The starting design is an 81-residue, three-helix minibinder against a HEPN domain-containing protein from Shewanella.

Target sequence: MDTKTRRMRQTASMYLGVSQRLFDTKNGDDGWVGALNAALAIEVFIKSHLAYTDKTVPKKHGLLALFLRLNGREQNHLIKEYKAESEGTQLSGNLKEDLIKFNNLFVDARYIYDKGSIKSTGNDVLLCANILSTIIYSMQGS

Starting binder: MSEAEEEAARARAEEMLDQIREKLAEVESLKRGGSSDEDIERAEDEFKEMARELRRFLSKNPHVMSALGTLSQLNHELAAL

Computed backbone of the complex, before any changes:
Amino acid sequence: MDTKTRRMRQTASMYLGVSQRLFDTKNGDDGWVGALNAALAIEVFIKSHLAYTDKTVPKKHGLLALFLRLNGREQNHLIKEYKAESEGTQLSGNLKEDLIKFNNLFVDARYIYDKGSIKSTGNDVLLCANILSTIIYSMQGS
Amino acid sequence: MSEAEEEAARARAEEMLDQIREKLAEVESLKRGGSSDEDIERAEDEFKEMARELRRFLSKNPHVMSALGTLSQLNHELAAL
């Protein structure tokens, strides 16, 4: 695995780690920041797989758009494993729908001053990021 | 949720993590000992099911989400074996 892919995966894991710590503080405002960090982890994990397979890594923040740049086999694997790993949790189990939902965190962040705290979706995005981390590490190996 | 309930959930999460650590050590031992692919795969599948159980527990107990970080590290270690 090349250095760029390893660095991206490490960066995504750092965002995931910050998110996990912020959810433990029980501060409502920090919960929203924790959710945003989890969404960023998802973005960078998907980008790391584009890099792993020698695809161009776009600068976009659209989570579904990034996922759709993966080839069909990679998409199908992620969809199947995500459904299995999310079973019994509060996640929908539908990866594409969840990526659309969590992308709204990036949009809502620009307008938080108009919306107040965003609490209702926080820990589901963290679970999604954790599951994607697990699957992507398995697909890439060491 | 009361402080006592939160502490009990944290203790349960740590117990489940310890069990997952033991299973990871089992997978490592099987690979190092040259066990059959079938035995190794069975142990890996057991690890994955235990990890799913913990994730389900944590989804219902959001105040112990830091345990997801530990679980992530154990999953990464499994992938490296």

The binder leans on the target mainly with helices 2 and 3. On helix 2, R52 and R55 form salt bridges with target E85, while helix 3 follows the target helix from N123 to Y137. All structures and binding effects here are computed, not measured. Each variant builds on the current lead, the best design so far, and its substitutions carry forward only if it takes that place.

## Variant 1: H76Q + A79V

On helix 3, H76 hydrogen-bonds to target S133, and both H76 and A79 touch target Y137. Computed binding goes up, making this the current lead. Q76 keeps Y137 but loses the hydrogen bond, while V79 also reaches target G141. Valine may fill this spot better, though the two substitutions cannot be judged separately.

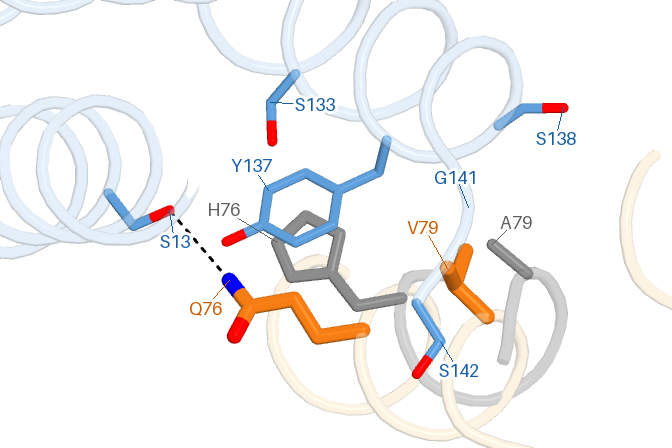
H76Q + A79V near target S133, Y137 and G141, with old side chains gray, new ones orange and target residues blue. Here and below, any dashes link polar atoms that lie close in one sampled model; the description keeps to bonds found in a majority of the models.

## Variant 2: N75D + Q76N

Binder N75 rests against target T134, and Q76 against target Y137. By the model, the variant is far less likely to bind. It finds no reliable placement, so blaming the new charge or the shorter amide would be guesswork.

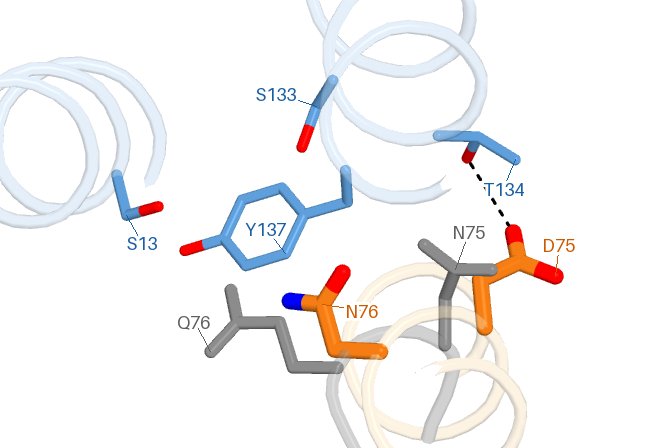
N75D + Q76N near target T134 and Y137.

## Variant 3: R56L + S66A + V79M

Binder R56 hydrogen-bonds to the backbone of target E87, S66 has a backbone hydrogen bond with target D24, and V79 touches target Y137 and G141. Computed binding goes down sharply, with no dependable pose. Leucine cannot replace arginine's hydrogen bond, which is one possible cause.

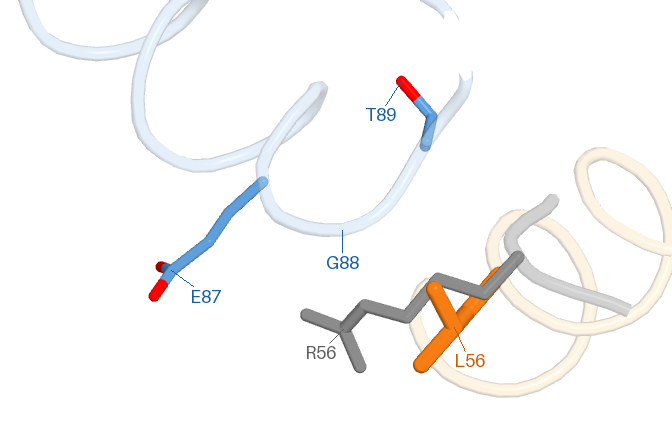
R56L beside target E87, G88 and T89.

## Variant 4: R10K + S59A

R10 on helix 1 has no lasting target contact, and S59 on helix 2 lies against target T89. This variant is expected to be a weaker binder. K10 stays free and A59 still touches T89, so the contacts do not explain the drop.

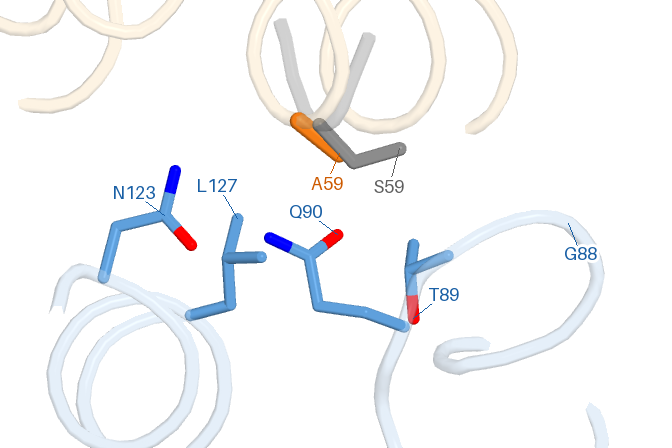
S59A near target T89 and Q90.

## Variant 5: S66G + G69E + S72Q

Along helix 3, S66 has its backbone bond with target D24, G69 grazes target Q20, and S72 hydrogen-bonds to target N130. The model finds this variant more likely to bind, and it becomes the current lead. G66 keeps the backbone bond, and E69 forms a salt bridge with target R21. Q72 hydrogen-bonds to target S13 and Q20 and touches L16. Reaching this additional target helix may be what helps.

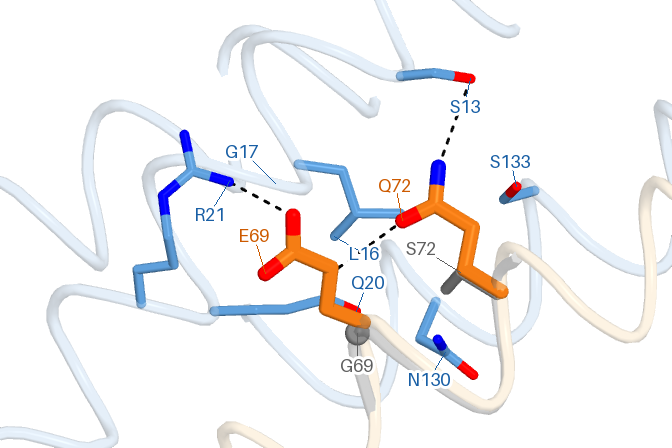
G69E + S72Q facing target S13, L16, Q20 and R21.

## Variant 6: N75T + V79A

Binder N75 touches target T134, while V79 spans target Y137 and G141. Computed binding goes down. T75 keeps T134, but A79 no longer reaches G141. This fits a benefit from valine's extra methyl groups, although N75T may also contribute.

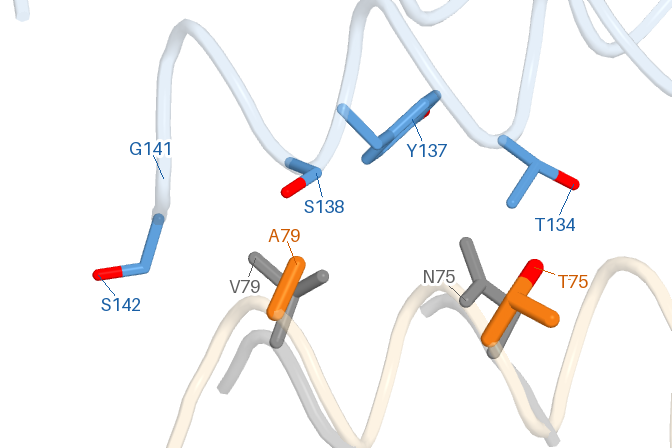
N75T + V79A near target T134, Y137 and G141.

## Variant 7: V64K + V79Q

V64, in a binder loop, brushes target D24, and V79 sits against target Y137 and G141. A much weaker binder is expected. K64 remains peripheral, while Q79 shifts to target S138 and a backbone hydrogen bond with S142. Losing nonpolar contact with the tyrosine ring is a plausible cost.

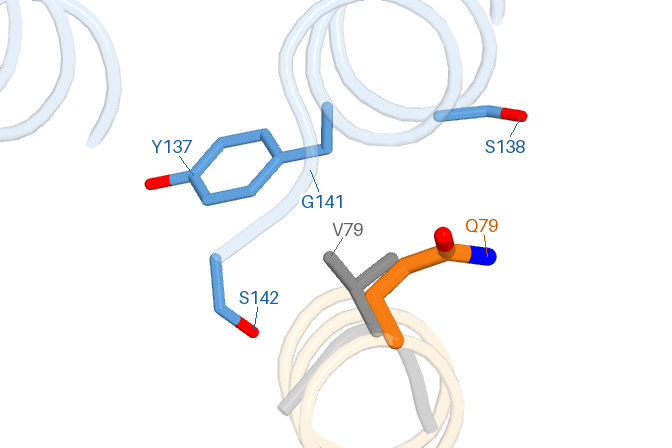
V79Q among target Y137, S138, G141 and S142.

## Variant 8: S59A + P62G + L68I

Binder S59 touches target T89, loop residue P62 skims target F23 and N123, and L68 lies against target Q20, L126 and N130. Binding is less likely, by the model. A59 and I68 keep those partners, but G62 loses contact and binder M65 leaves target N123 and L126. Trading rigid proline for flexible glycine may loosen the start of helix 3.

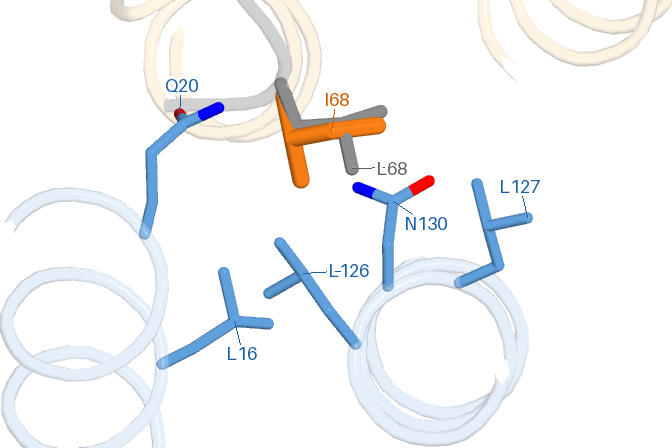
L68I near target Q20, L126 and N130.

## Variant 9: K60L + E69Y + N75L

Binder K60 grazes target G88, E69 pairs with target R21, and N75 touches target T134. Computed binding goes down steeply. L60 makes no lasting contact, L75 keeps T134, and Y69 exchanges the salt bridge for a hydrogen bond. Binder G66 loses its bond with target D24, suggesting that the bulky ring may displace helix 3.

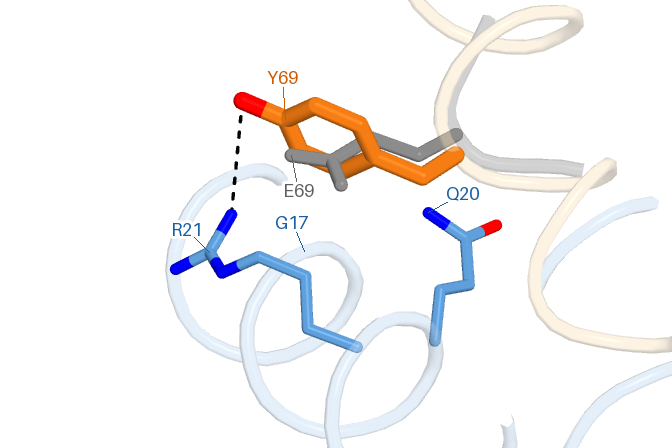
E69Y beside target G17, Q20 and R21.

## Variant 10: R52Y + K60Y + M65S

Binder R52 pairs with target E85, K60 skims target G88, and M65 nestles among target F23, N123, L126 and L127. The model makes binding far less likely and offers no trustworthy pose. Removing a salt bridge and a hydrophobic contact together probably costs too much.

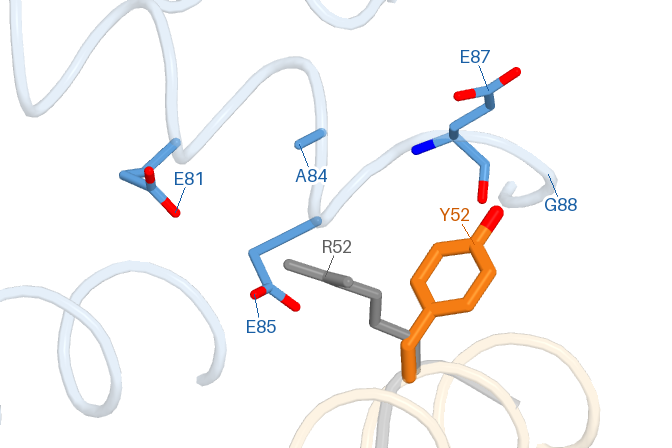
R52Y near target E85, overlaid on the earlier design's pose.

## Variant 11: Q72R + N75P

Binder Q72 hydrogen-bonds to target S13 and Q20, and N75 touches target T134. The result is expected to be a far weaker binder, and its placement is uncertain. Proline lacks the backbone NH that a helix needs and may distort helix 3, while arginine may fit poorly.

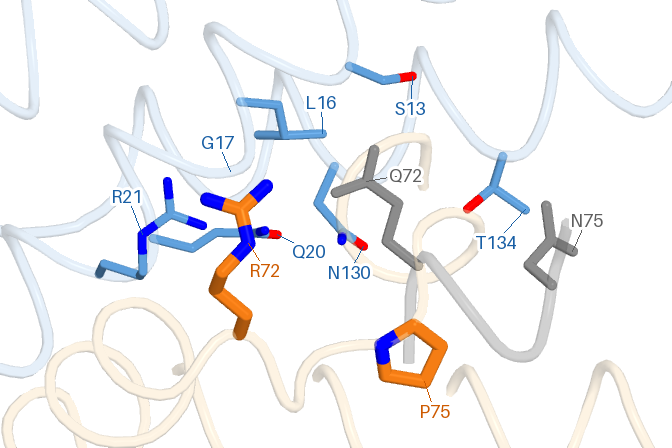
Q72R + N75P near target S13, Q20 and T134, overlaid on the earlier design's pose.

## Variant 12: A51M + E69G

A51 on helix 2 has no consistent partner, while E69 touches target Q20 and pairs with R21. Computed binding goes up, and this becomes the current lead. M51 reaches target T134, G69 only brushes Q20, and binder L68 regains target L127. The added packing seems to outweigh the lost salt bridge, a kind of bond often worth little when exposed to water.

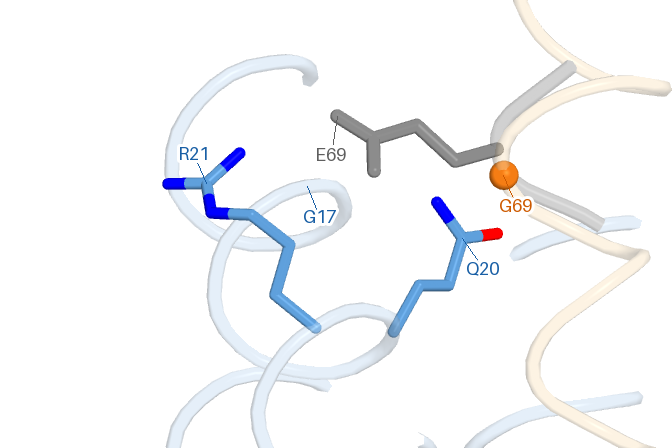
E69G beside target Q20 and R21.

## Variant 13: K48R + M65F

K48 on helix 2 makes no lasting contact, and binder M65 lies against target N123 and L126. The model predicts a weaker binder. R48 grazes target S138 and F65 adds target L127, so the contacts offer no clear explanation.

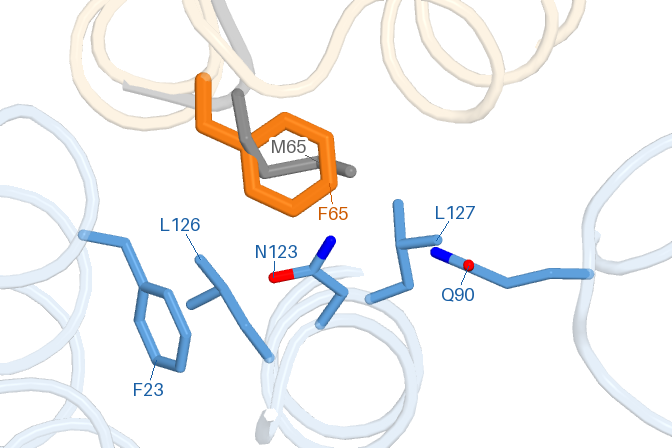
M65F near target N123, L126 and L127.

## Variant 14: Q72E + Q76E

Binder Q72 hydrogen-bonds to target Q20, and Q76 to target Y137. Computed binding goes far down. E72 bonds to target S13 instead, and E76 keeps Y137. Since the shapes hardly change, the likely problem is charge: carboxylates are costly to pull from water, and neither gains a positive partner.

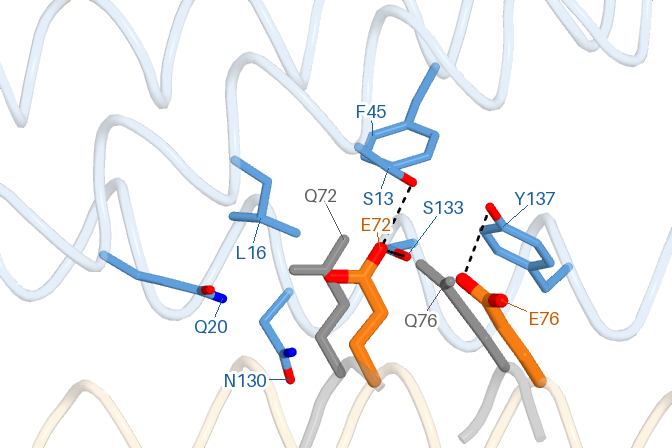
Q72E + Q76E near target S13, Q20 and Y137.

## Variant 15: R55N + Q72Y

Binder R55 pairs with target E85, lies along L127 and I131, and hydrogen-bonds to N130 and T134. Binder Q72 meets target L16 and Q20. By the model, binding becomes much less likely, with no settled pose. Asparagine is uncharged and probably too short for arginine's network, though the tyrosine may also interfere.

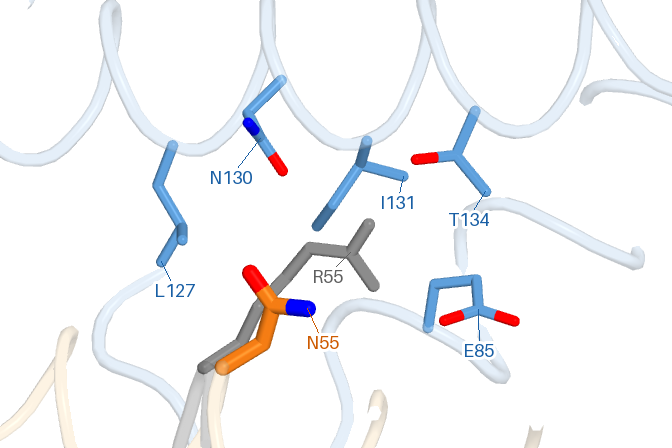
R55N near target E85, N130 and T134, overlaid on the earlier design's pose.

## Variant 16: K60N + P62A + L68Y

Binder K60 now has no lasting contact, P62 skims target F23 and N123, and L68 sits among target Q20, L126, L127 and N130. Computed binding goes down by a wide margin. N60 and A62 make only glancing contact, Y68 loses L126, and binder M51 leaves target T134. Tyrosine may be too large and polar for leucine's place.

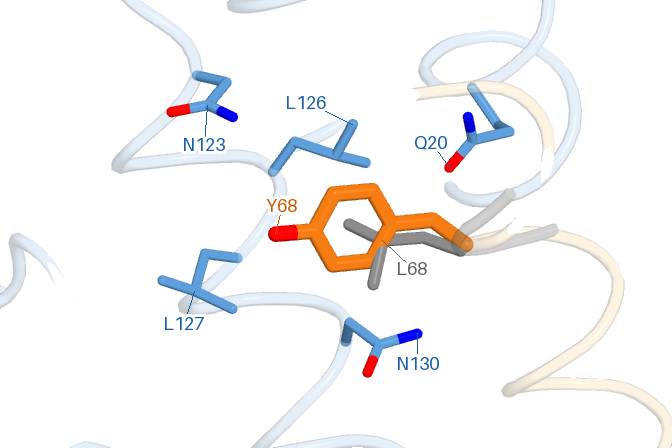
L68Y among target Q20, L126, L127 and N130.

## Variant 17: R55A + L68F

Binder R55 and L68 both contact target L127 and N130, and R55 also pairs with target E85. This is expected to be a much weaker binder, and no reliable pose emerges. Alanine cannot sustain arginine's network and phenylalanine may crowd the site, so either could be responsible.

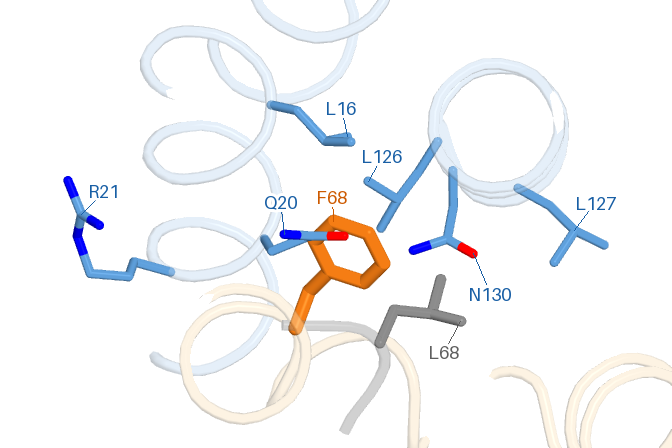
L68F near target L126, L127 and N130, overlaid on the earlier design's pose.

## Variant 18: M51Y + G69L

Binder M51 rests on target T134, and G69 brushes target Q20. The variant is far less likely to bind, by the model. Y51 hydrogen-bonds to T134 and L69 presses against Q20, but binder L68 loses target L127 and N130. The added bulk may pry the central contacts apart.

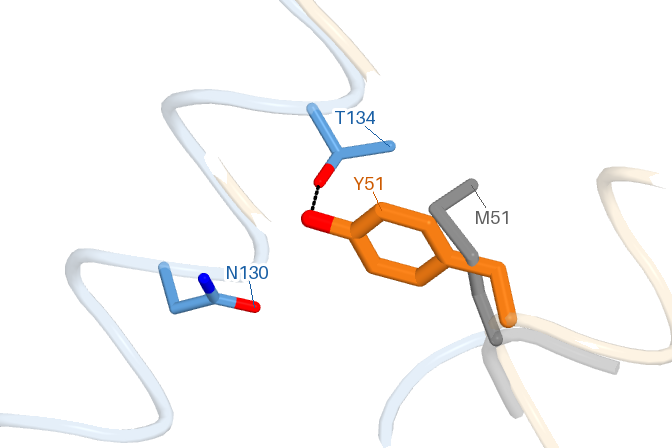
M51Y beside target N130 and T134.

## What this target wants

The best design is variant 12, which carries A51M + S66G + S72Q + H76Q + A79V relative to the start. It is expected to be a much stronger binder than the starting design, and its interface is predicted with confidence.

Final binder: MSEAEEEAARARAEEMLDQIREKLAEVESLKRGGSSDEDIERAEDEFKEMMRELRRFLSKNPHVMGALGTLQQLNQELVAL

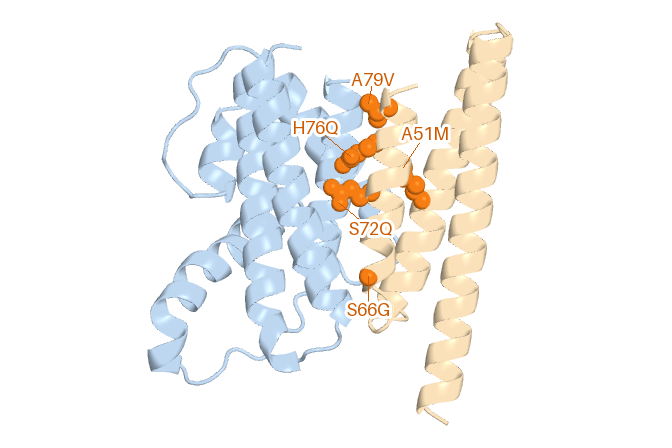
The final complex, with the target pale blue, the binder pale orange and side chains that differ from the start as orange spheres.

Because substitutions always come in groups, the preferences at single positions are inferences. On binder helix 2, the predictions favor arginines at 52 and 55 facing target E85, with R55 also linking target L127, N130, I131 and T134. They favor a flexible, nonpolar methionine at 51, and keeping R56 and S59 against the target's E87 to Q90 loop.

On helix 3, they favor methionine at 65 and leucine at 68 around target L126, neutral amides at 72, 75 and 76, and a compact valine at 79 against target Y137 and G141. Glycine suffices at 69.

The predictions argue against shortening binder R55, placing aromatic rings at 65 or 68, adding hydrophobic bulk at 69, putting acids at 72, 75 or 76, and introducing proline into helix 3.